Biochemist: The target is a carboxymuconolactone decarboxylase-like domain-containing protein from Actinomycetes.

Target sequence: MQARMTNPAYVLPGAMKGIGTLFQAIGEGGLRQDVAEIVGLRASQINGCGACVHGHTANLRKAGVSEERIAAVAAWRHAPFFSDAERAALKLTEAMTRLSDLSEESVPDALWDEVADHFDEKEISALILTVSVTNMFNRINTTIKEPAGTTWG

Starting minibinder: GSLFDPPAVYELDDKTLLAVPMPFDLTFDEAEEIAEEVIKELPGDPERAAKEIKERMNADSYKLVKK

A model of the two together, with the target as the first chain:
């Protein structure tokens, strides 16, 4: 199994440079790395990106997140393993990832208030950008059929 | 290293970008300091600079991207 093409970020150097700058900016937001990977995993599950699910799972293991918590992310609403902050971040992630499925406000004020209750302005900025970038990678990787487990080198 | 590791990206010379997956125990500021030091030490040798940056960062891998 192999991708249809080389990843566009390797083909277009400007794309790789922009991605690097964007992640540096996201890092300035102070969002906890485990939270970033949890929301990355959840968006990737919703979008069916196998390469992204594999990558975020690996990063969660490196961050010391238990297998029980990793396995529960797909069904987090019925798992007592997530803090209120993590649950708010997961709610926002699902809303942002399912934009086209809604006939109403995709991120209602109550959800915004819940997120703002747990995260400051910089953290929220990093959270929104993390989910947005993850969705971008989900689209790229599914479009080119990137296999799970592909490495950088 | 996977494609979703946040990349640190550095211009090694006019023709070459280095992309390195950020190690979990390193900040972007620390990575930048390493990259700047190595680029000063190894001007005009992007392949050696990339390997040295990867080693000092303790990164899993790297990729050279031609401009």
């Amino acid at each position: 199994m192999q991708a249809r093409m080389t990843n566009p970020a390797y083909v277009l150097p400007g794309a790789m440079k922009g991605i690097g700058t964007l992640f540096q900016a996201i890092g300035e937001g102070g969002l906890r790395q485990d939270v970033a990977e949890i929301v990355g995993l959840r968006a990737s599950q919703i979008n069916g990106c196998g390469a992204c699910v594999h990558g975020h799972t690996a990063n969660l293991r490196k961050a010391g997140v238990s297998e029980e918590r990793i396995a529960a992310v797909a069904a987090w609403r019925h798992a007592p393993f997530f803090s209120d902050a993590e649950r708010a971040a997961l709610k926002l992630t699902e809303a942002m990832t399912r934009l086209s499925d809604l006939s109403e406000e995709s991120v209602p004020d109550a959800l915004w208030d819940e997120v703002a209750d747990h995260f400051d302005e910089k953290e929220i900025s990093a959270l929104i950008l993390t989910v947005s970038v993850t969705n971008m990678f989900n689209r790229i990787n599914t479009t080119i059929k990137e296999p799970a487990g592909t490495t950088w080198g | 290293g996977s494609l979703f590791d946040p990349p640190a990206v550095y211009e090694l010379d006019d023709k070459t970008l280095l992309a390195v997956p950020m190690p979990f125990d390193l900040t972007f500021d620390e990575a930048e300091e390493i990259a700047e030091e190595v680029i000063k030490e190894l001007p005009g040798d992007p392949e050696r600079a990339a390997k040295e940056i990867k080693e000092r960062m303790n990164a899993d891998s790297y990729k050279l991207v031609k401009k």

Every structure and outcome here is a computed prediction rather than a measurement.

Is the binder's V9Y mutant predicted to bind the target more tightly than the starting design, our first template?

Structural biologist: No; predicted binding is far weaker. Binder Val9, on the first strand, rests against target Met16 and Gly20, whereas the mutant cannot be placed reliably. Glycine probably lets the strand approach the target helix too closely for a tyrosine ring to fit.

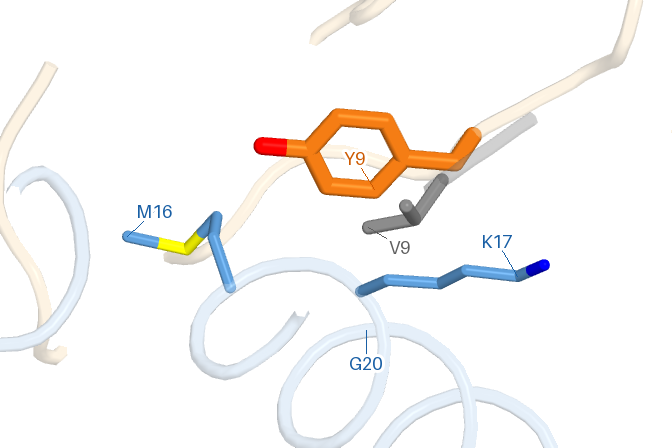
V9Y beside target Met16, Lys17 and Gly20, with the old side chain gray, the new one orange and target residues blue. Dashes in these pictures mark polar contacts in a single prediction; the discussion ignores those that don't recur across predictions.

Biochemist: Does A19S together with D60L enhance modelled binding?

Structural biologist: No, it sharply reduces predicted binding. In the template, Ala19 touches target Met16 and Trp152, and Asp60 forms a salt bridge with target Lys62. No dependable complex emerges for the mutant. A hydroxyl in a greasy spot, the missing charge, or both could be responsible.

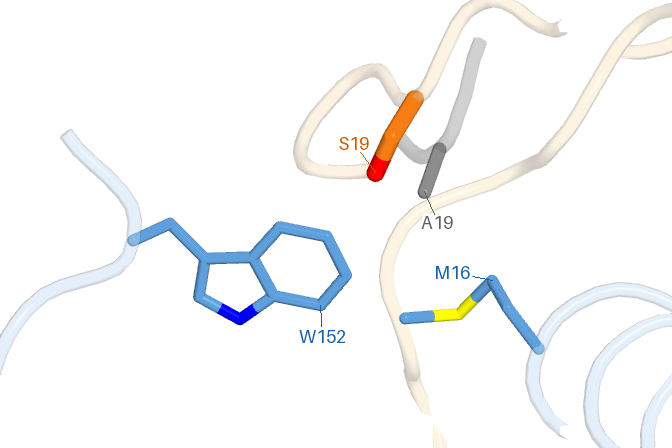
A19S, laid onto the template's pose, with target Met16 and Trp152.

Biochemist: I'm deciding whether to order P21F with K66F. Is it better or worse than the template?

Structural biologist: Worse; modelled binding drops. Binder Pro21, on the second strand, lies against target Trp152, while binder Lys66, on the third, only grazes target Pro13. The mutant's position is uncertain. Crowding near the tryptophan is plausible, but the two substitutions cannot be separated.

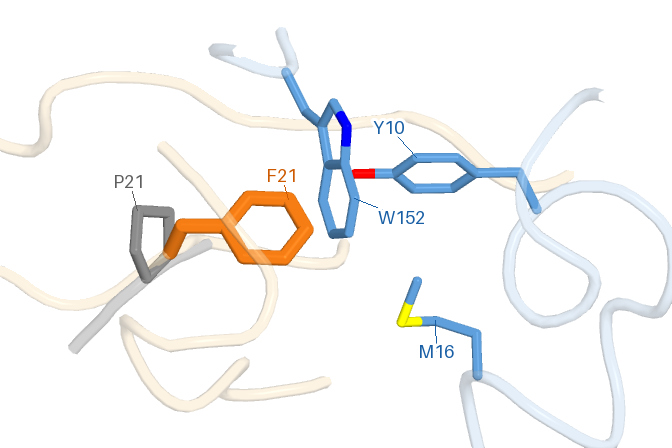
P21F with target Tyr10, Met16 and Trp152.

Biochemist: Is V65I predicted to bind less well than the template?

Structural biologist: No; better binding is expected. Binder Val65, on the third strand, contacts target Pro13, and isoleucine also reaches target Tyr10 and Met16. Its extra carbon seems to fill out this hydrophobic patch. The backbone of binder Ser2 and Leu3 gains hydrogen bonds, although binder Leu3 and Lys63 lose some packing. This becomes the template.

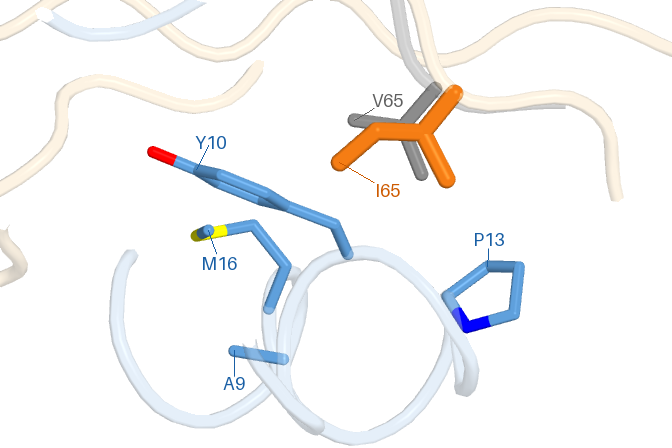
V65I with target Ala9, Tyr10, Pro13 and Met16.

Biochemist: Claim: the mutant with P6L and V20M is predicted to be a better binder than the template. Agree or disagree?

Structural biologist: Disagree; it is predicted to bind much worse. Binder Pro6 sits in a loop against target Phe23, and binder Val20 just brushes target Trp152. The mutant has no trustworthy placement. Proline's rigidity may shape that loop, though the methionine could also contribute to the loss.

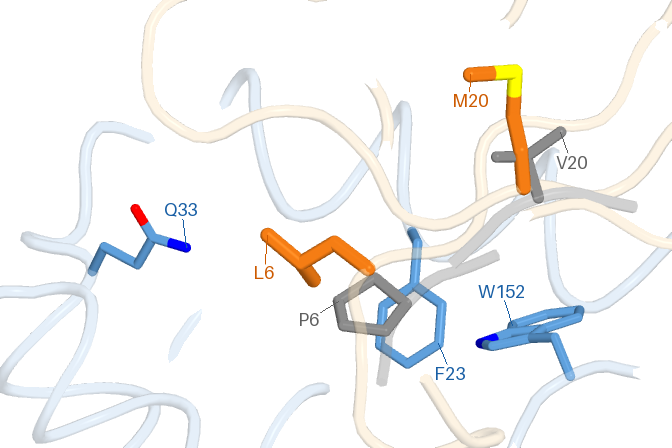
P6L and V20M with target Phe23, Gln33 and Trp152.

Biochemist: Is I65Y expected to bind more tightly than the template?

Structural biologist: No; computed binding is weaker. Tyrosine keeps isoleucine's contacts with target Tyr10, Pro13 and Met16 and adds a hydrogen bond to the backbone of target Ala9. Packing shifts elsewhere, however, and binder Ser2 loses its backbone hydrogen bonds to target Glu146 and Thr150. The larger ring may nudge the binder out of position. Ile65 stays.

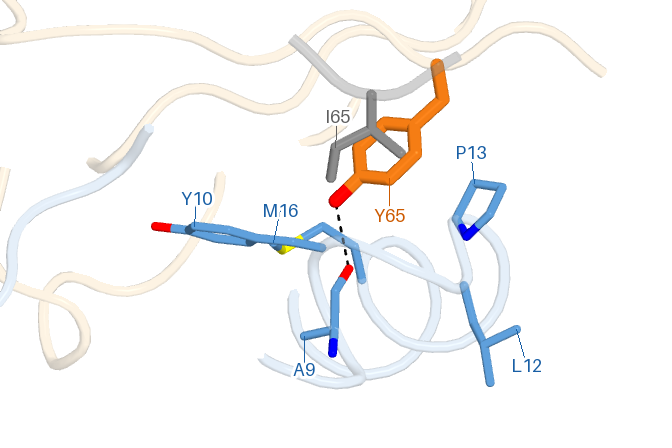
I65Y with target Ala9, Tyr10, Leu12, Pro13 and Met16.

Biochemist: Does L17V enhance predicted binding?

Structural biologist: No, it greatly reduces expected binding. Binder Leu17 reaches from the second strand to target Pro13, and with valine no convincing complex forms. The shorter side chain may fall short of the proline, but there are no reliable new contacts to confirm that.

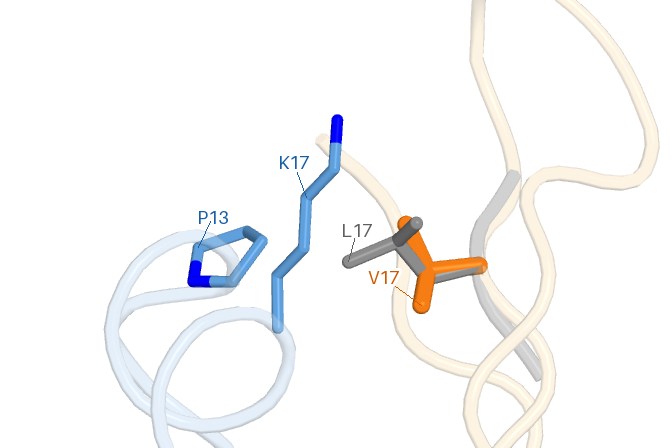
L17V with target Pro13 and Lys17.

Biochemist: Suppose I order D5G with D25G. Is it expected to bind better or worse than the template?

Structural biologist: Better; predicted binding improves. Binder Asp5 hydrogen-bonds to target Asn59 but sits near the negative charge of target Glu37; Gly5 only skims the surface. Binder Asp25 has no lasting contact, whereas Gly25 makes a backbone hydrogen bond to target Gln33. Less repulsion and more pliable loops could each help, so neither substitution gets sole credit. Both enter the template.

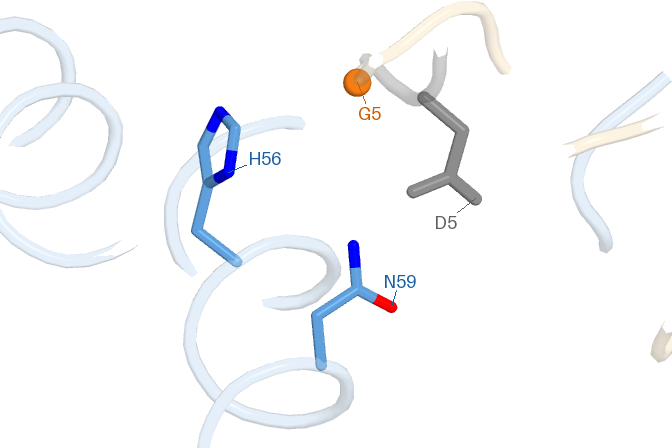
D5G with target His56 and Asn59.

Biochemist: Would P21R be expected to bind less well than the template?

Structural biologist: Yes, much weaker binding is expected. Like proline, the arginine contacts target Trp152, but it brings a positive charge close to target Lys62, which probably repels it. Binder Phe4 also loses its contact with that tryptophan. Together with the earlier phenylalanine mutant, this suggests that compact proline suits the site.

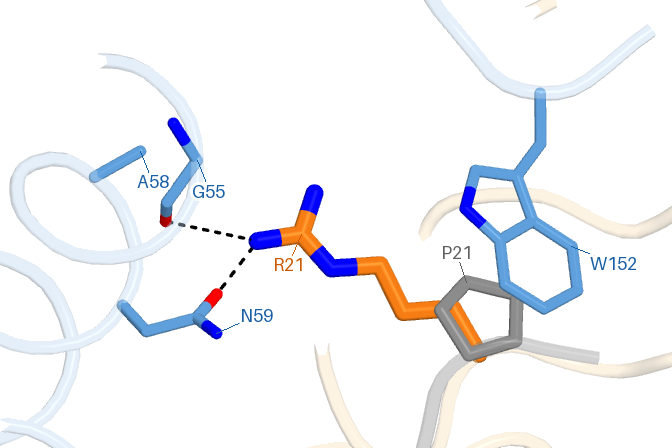
P21R with target Gly55, Ala58, Asn59 and Trp152.

Biochemist: Claim: F24A improves on the template. Do you agree?

Structural biologist: I disagree; it is modelled to bind worse. Binder Phe24 extends from a loop across target Gln33, Asp34 and Ala63. Alanine meets only target Lys62, and binder Leu26 loses its backbone hydrogen bond to target Gln33. The ring likely both covers surface and steadies the loop.

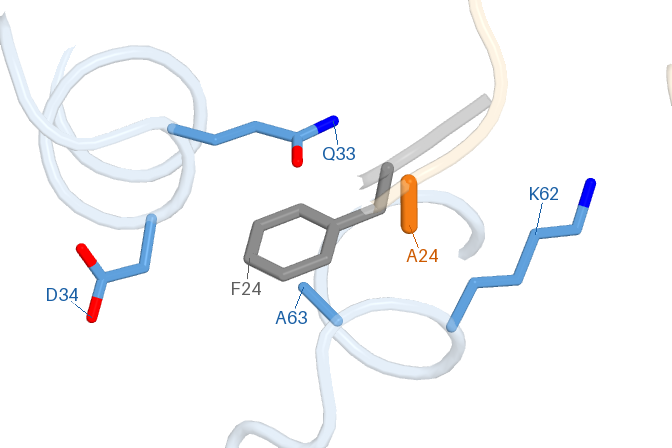
F24A with target Gln33, Asp34, Lys62 and Ala63.

Biochemist: Is S2K modelled to hold the target more tightly than the template does?

Structural biologist: No; predicted binding is far weaker. Binder Ser2 uses its hydroxyl and backbone to hydrogen-bond with target Tyr10, Thr150, Thr151 and Gly153. Lysine keeps only the backbone bond to Thr151 and the packing against target Glu146. A long, charged side chain apparently cannot replace a small hydroxyl beside this target loop.

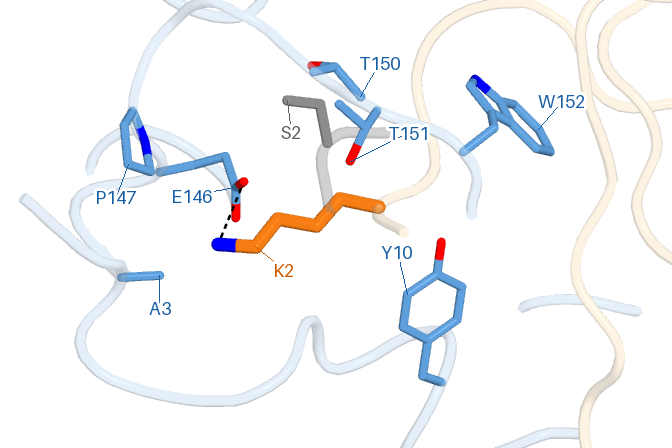
S2K with target Tyr10, Glu146, Thr150, Thr151 and Trp152.

Biochemist: Does F28D enhance predicted binding to the target?

Structural biologist: No, computed binding falls steeply. Phe28, on the binder's first helix, lies against target Phe23 and Gln24, and the mutant finds no well-defined position. Aspartate removes the aromatic surface and would probably be costly to bury beside the target's ring.

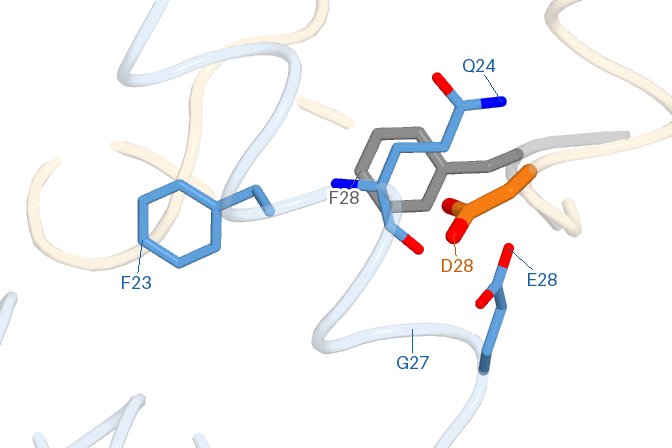
F28D, laid onto the template's pose, with target Phe23, Gln24, Gly27 and Glu28.

Biochemist: I'm considering ordering P7V. Is it better or worse than the template?

Structural biologist: Far better; predicted binding improves markedly. Binder Pro7, on the first strand, touches target Met16, Ile19, Phe23 and Trp152. Valine retains only Phe23 and Trp152, so local contacts don't explain the gain. Its preference for strands may let the preceding loop settle differently: binder Gly1 gains a backbone hydrogen bond to target Trp152, binder Phe4 meets target His56, and binder Ser2 trades several hydrogen bonds for one to target Glu146. Val7 joins the template.

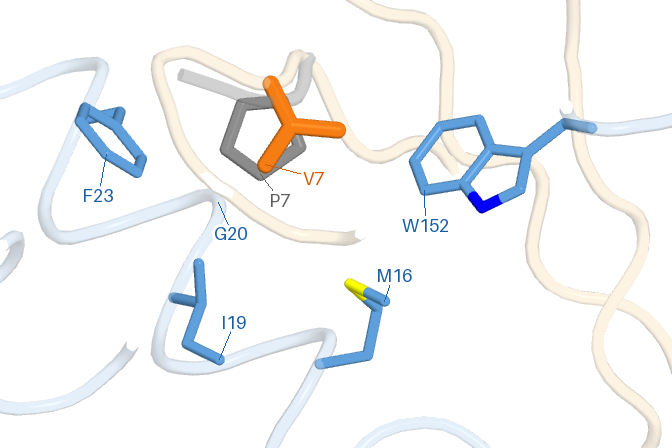
P7V with target Met16, Ile19, Gly20, Phe23 and Trp152.

Biochemist: Is weaker binding expected from V9I combined with F28R?

Structural biologist: Yes, far weaker binding is predicted. Binder Ile9 keeps valine's contacts with target Met16 and Gly20 and adds target Lys17. Binder Arg28 still meets target Phe23 and Gln24, but binder Gly1 and Leu26 lose backbone hydrogen bonds. Extra bulk on the strand or a charge replacing the ring could be the cause.

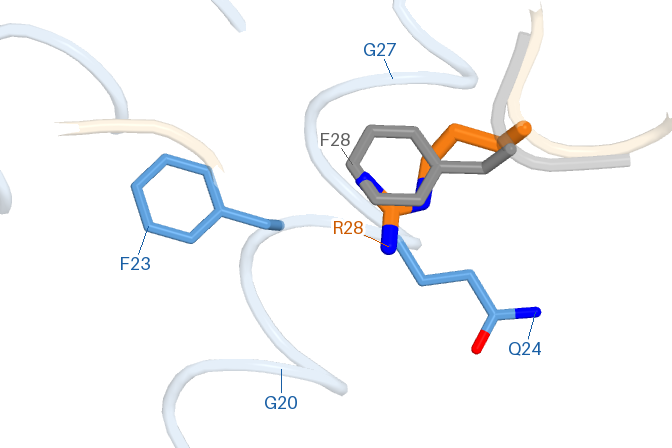
F28R with target Gly20, Phe23, Gln24 and Gly27.

Biochemist: Claim: V9I with E11R is expected to bind better than the template. Agree or disagree?

Structural biologist: Disagree; the prediction is much worse. Binder Ile9 again adds a contact with target Lys17, but binder Glu11's salt bridge to that lysine disappears, and Arg11 finds no stable partner. Binder Leu17 also leaves target Pro13. Charge reversal is a plausible cause, yet V9I occurs in both poor mutants and never alone.

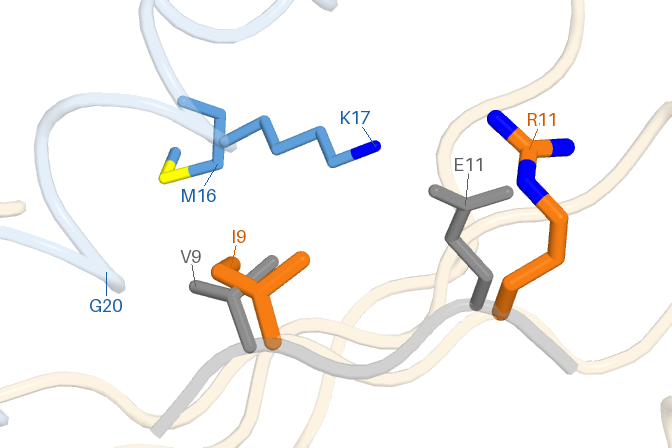
V9I and E11R with target Met16, Lys17 and Gly20.

Biochemist: Does A19N enhance computed binding?

Structural biologist: No, it reduces modelled binding. Asparagine touches target Met16 and Trp152 as alanine does, while binder Ser2 loses a hydrogen bond to target Thr150. A polar group seems ill suited between these hydrophobic side chains, which also fits the earlier serine mutant.

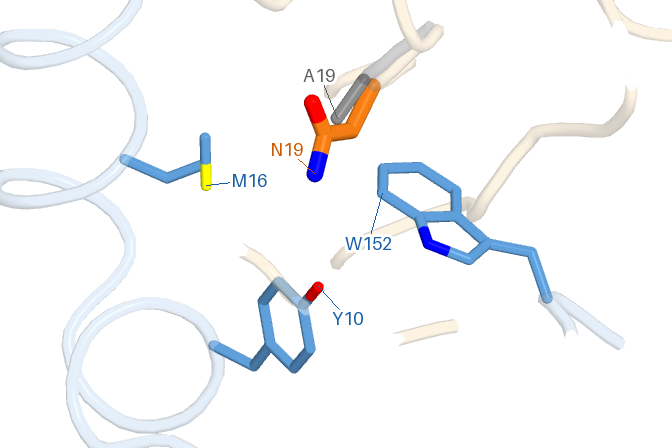
A19N with target Tyr10, Met16 and Trp152.

Biochemist: Which design is best overall?

Structural biologist: The template carrying D5G, P7V, D25G and V65I. It is predicted to bind far better than the starting design, with a confidently modelled interface.

Its sequence: GSLFGPVAVYELDDKTLLAVPMPFGLTFDEAEEIAEEVIKELPGDPERAAKEIKERMNADSYKLIKK

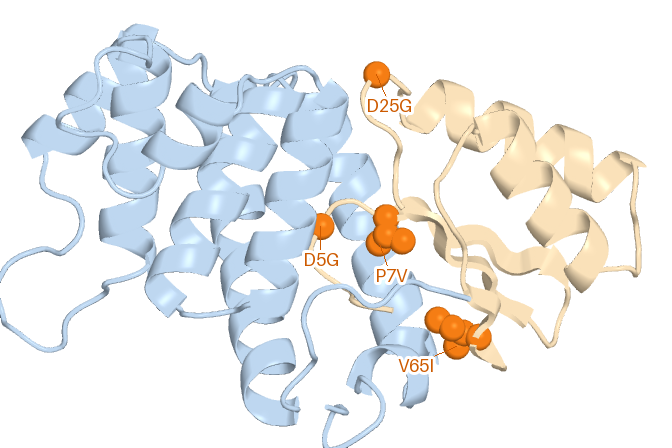
The whole final complex, with the target pale blue, the binder pale orange and side chains that differ from the start as orange spheres.

Biochemist: What does this target want from a binder?

Structural biologist: The predictions favor closely sized nonpolar side chains along the binder's strands: Val7 against target Phe23 and Trp152, Val9 over target Met16 and Gly20, compact Ala19 and Pro21 beside target Trp152, and Leu17 and Ile65 around target Pro13. They also favor aromatic rings at binder positions 24 and 28.

Among polar contacts, they favor a small hydrogen-bonding Ser2 beside target Glu146 and Thr150. Binder Glu11 and Asp60, facing target Lys17 and Lys62, look worth keeping, as do binder Gly5, Pro6 and Gly25, though all of that evidence comes from paired substitutions.

In the binder, the predictions argue against tyrosine at 9 or 65, shorter side chains at 17 or 24, polar groups at 19, and charges at 2, 21 or 28. Fit appears to matter more than simply touching more of the target.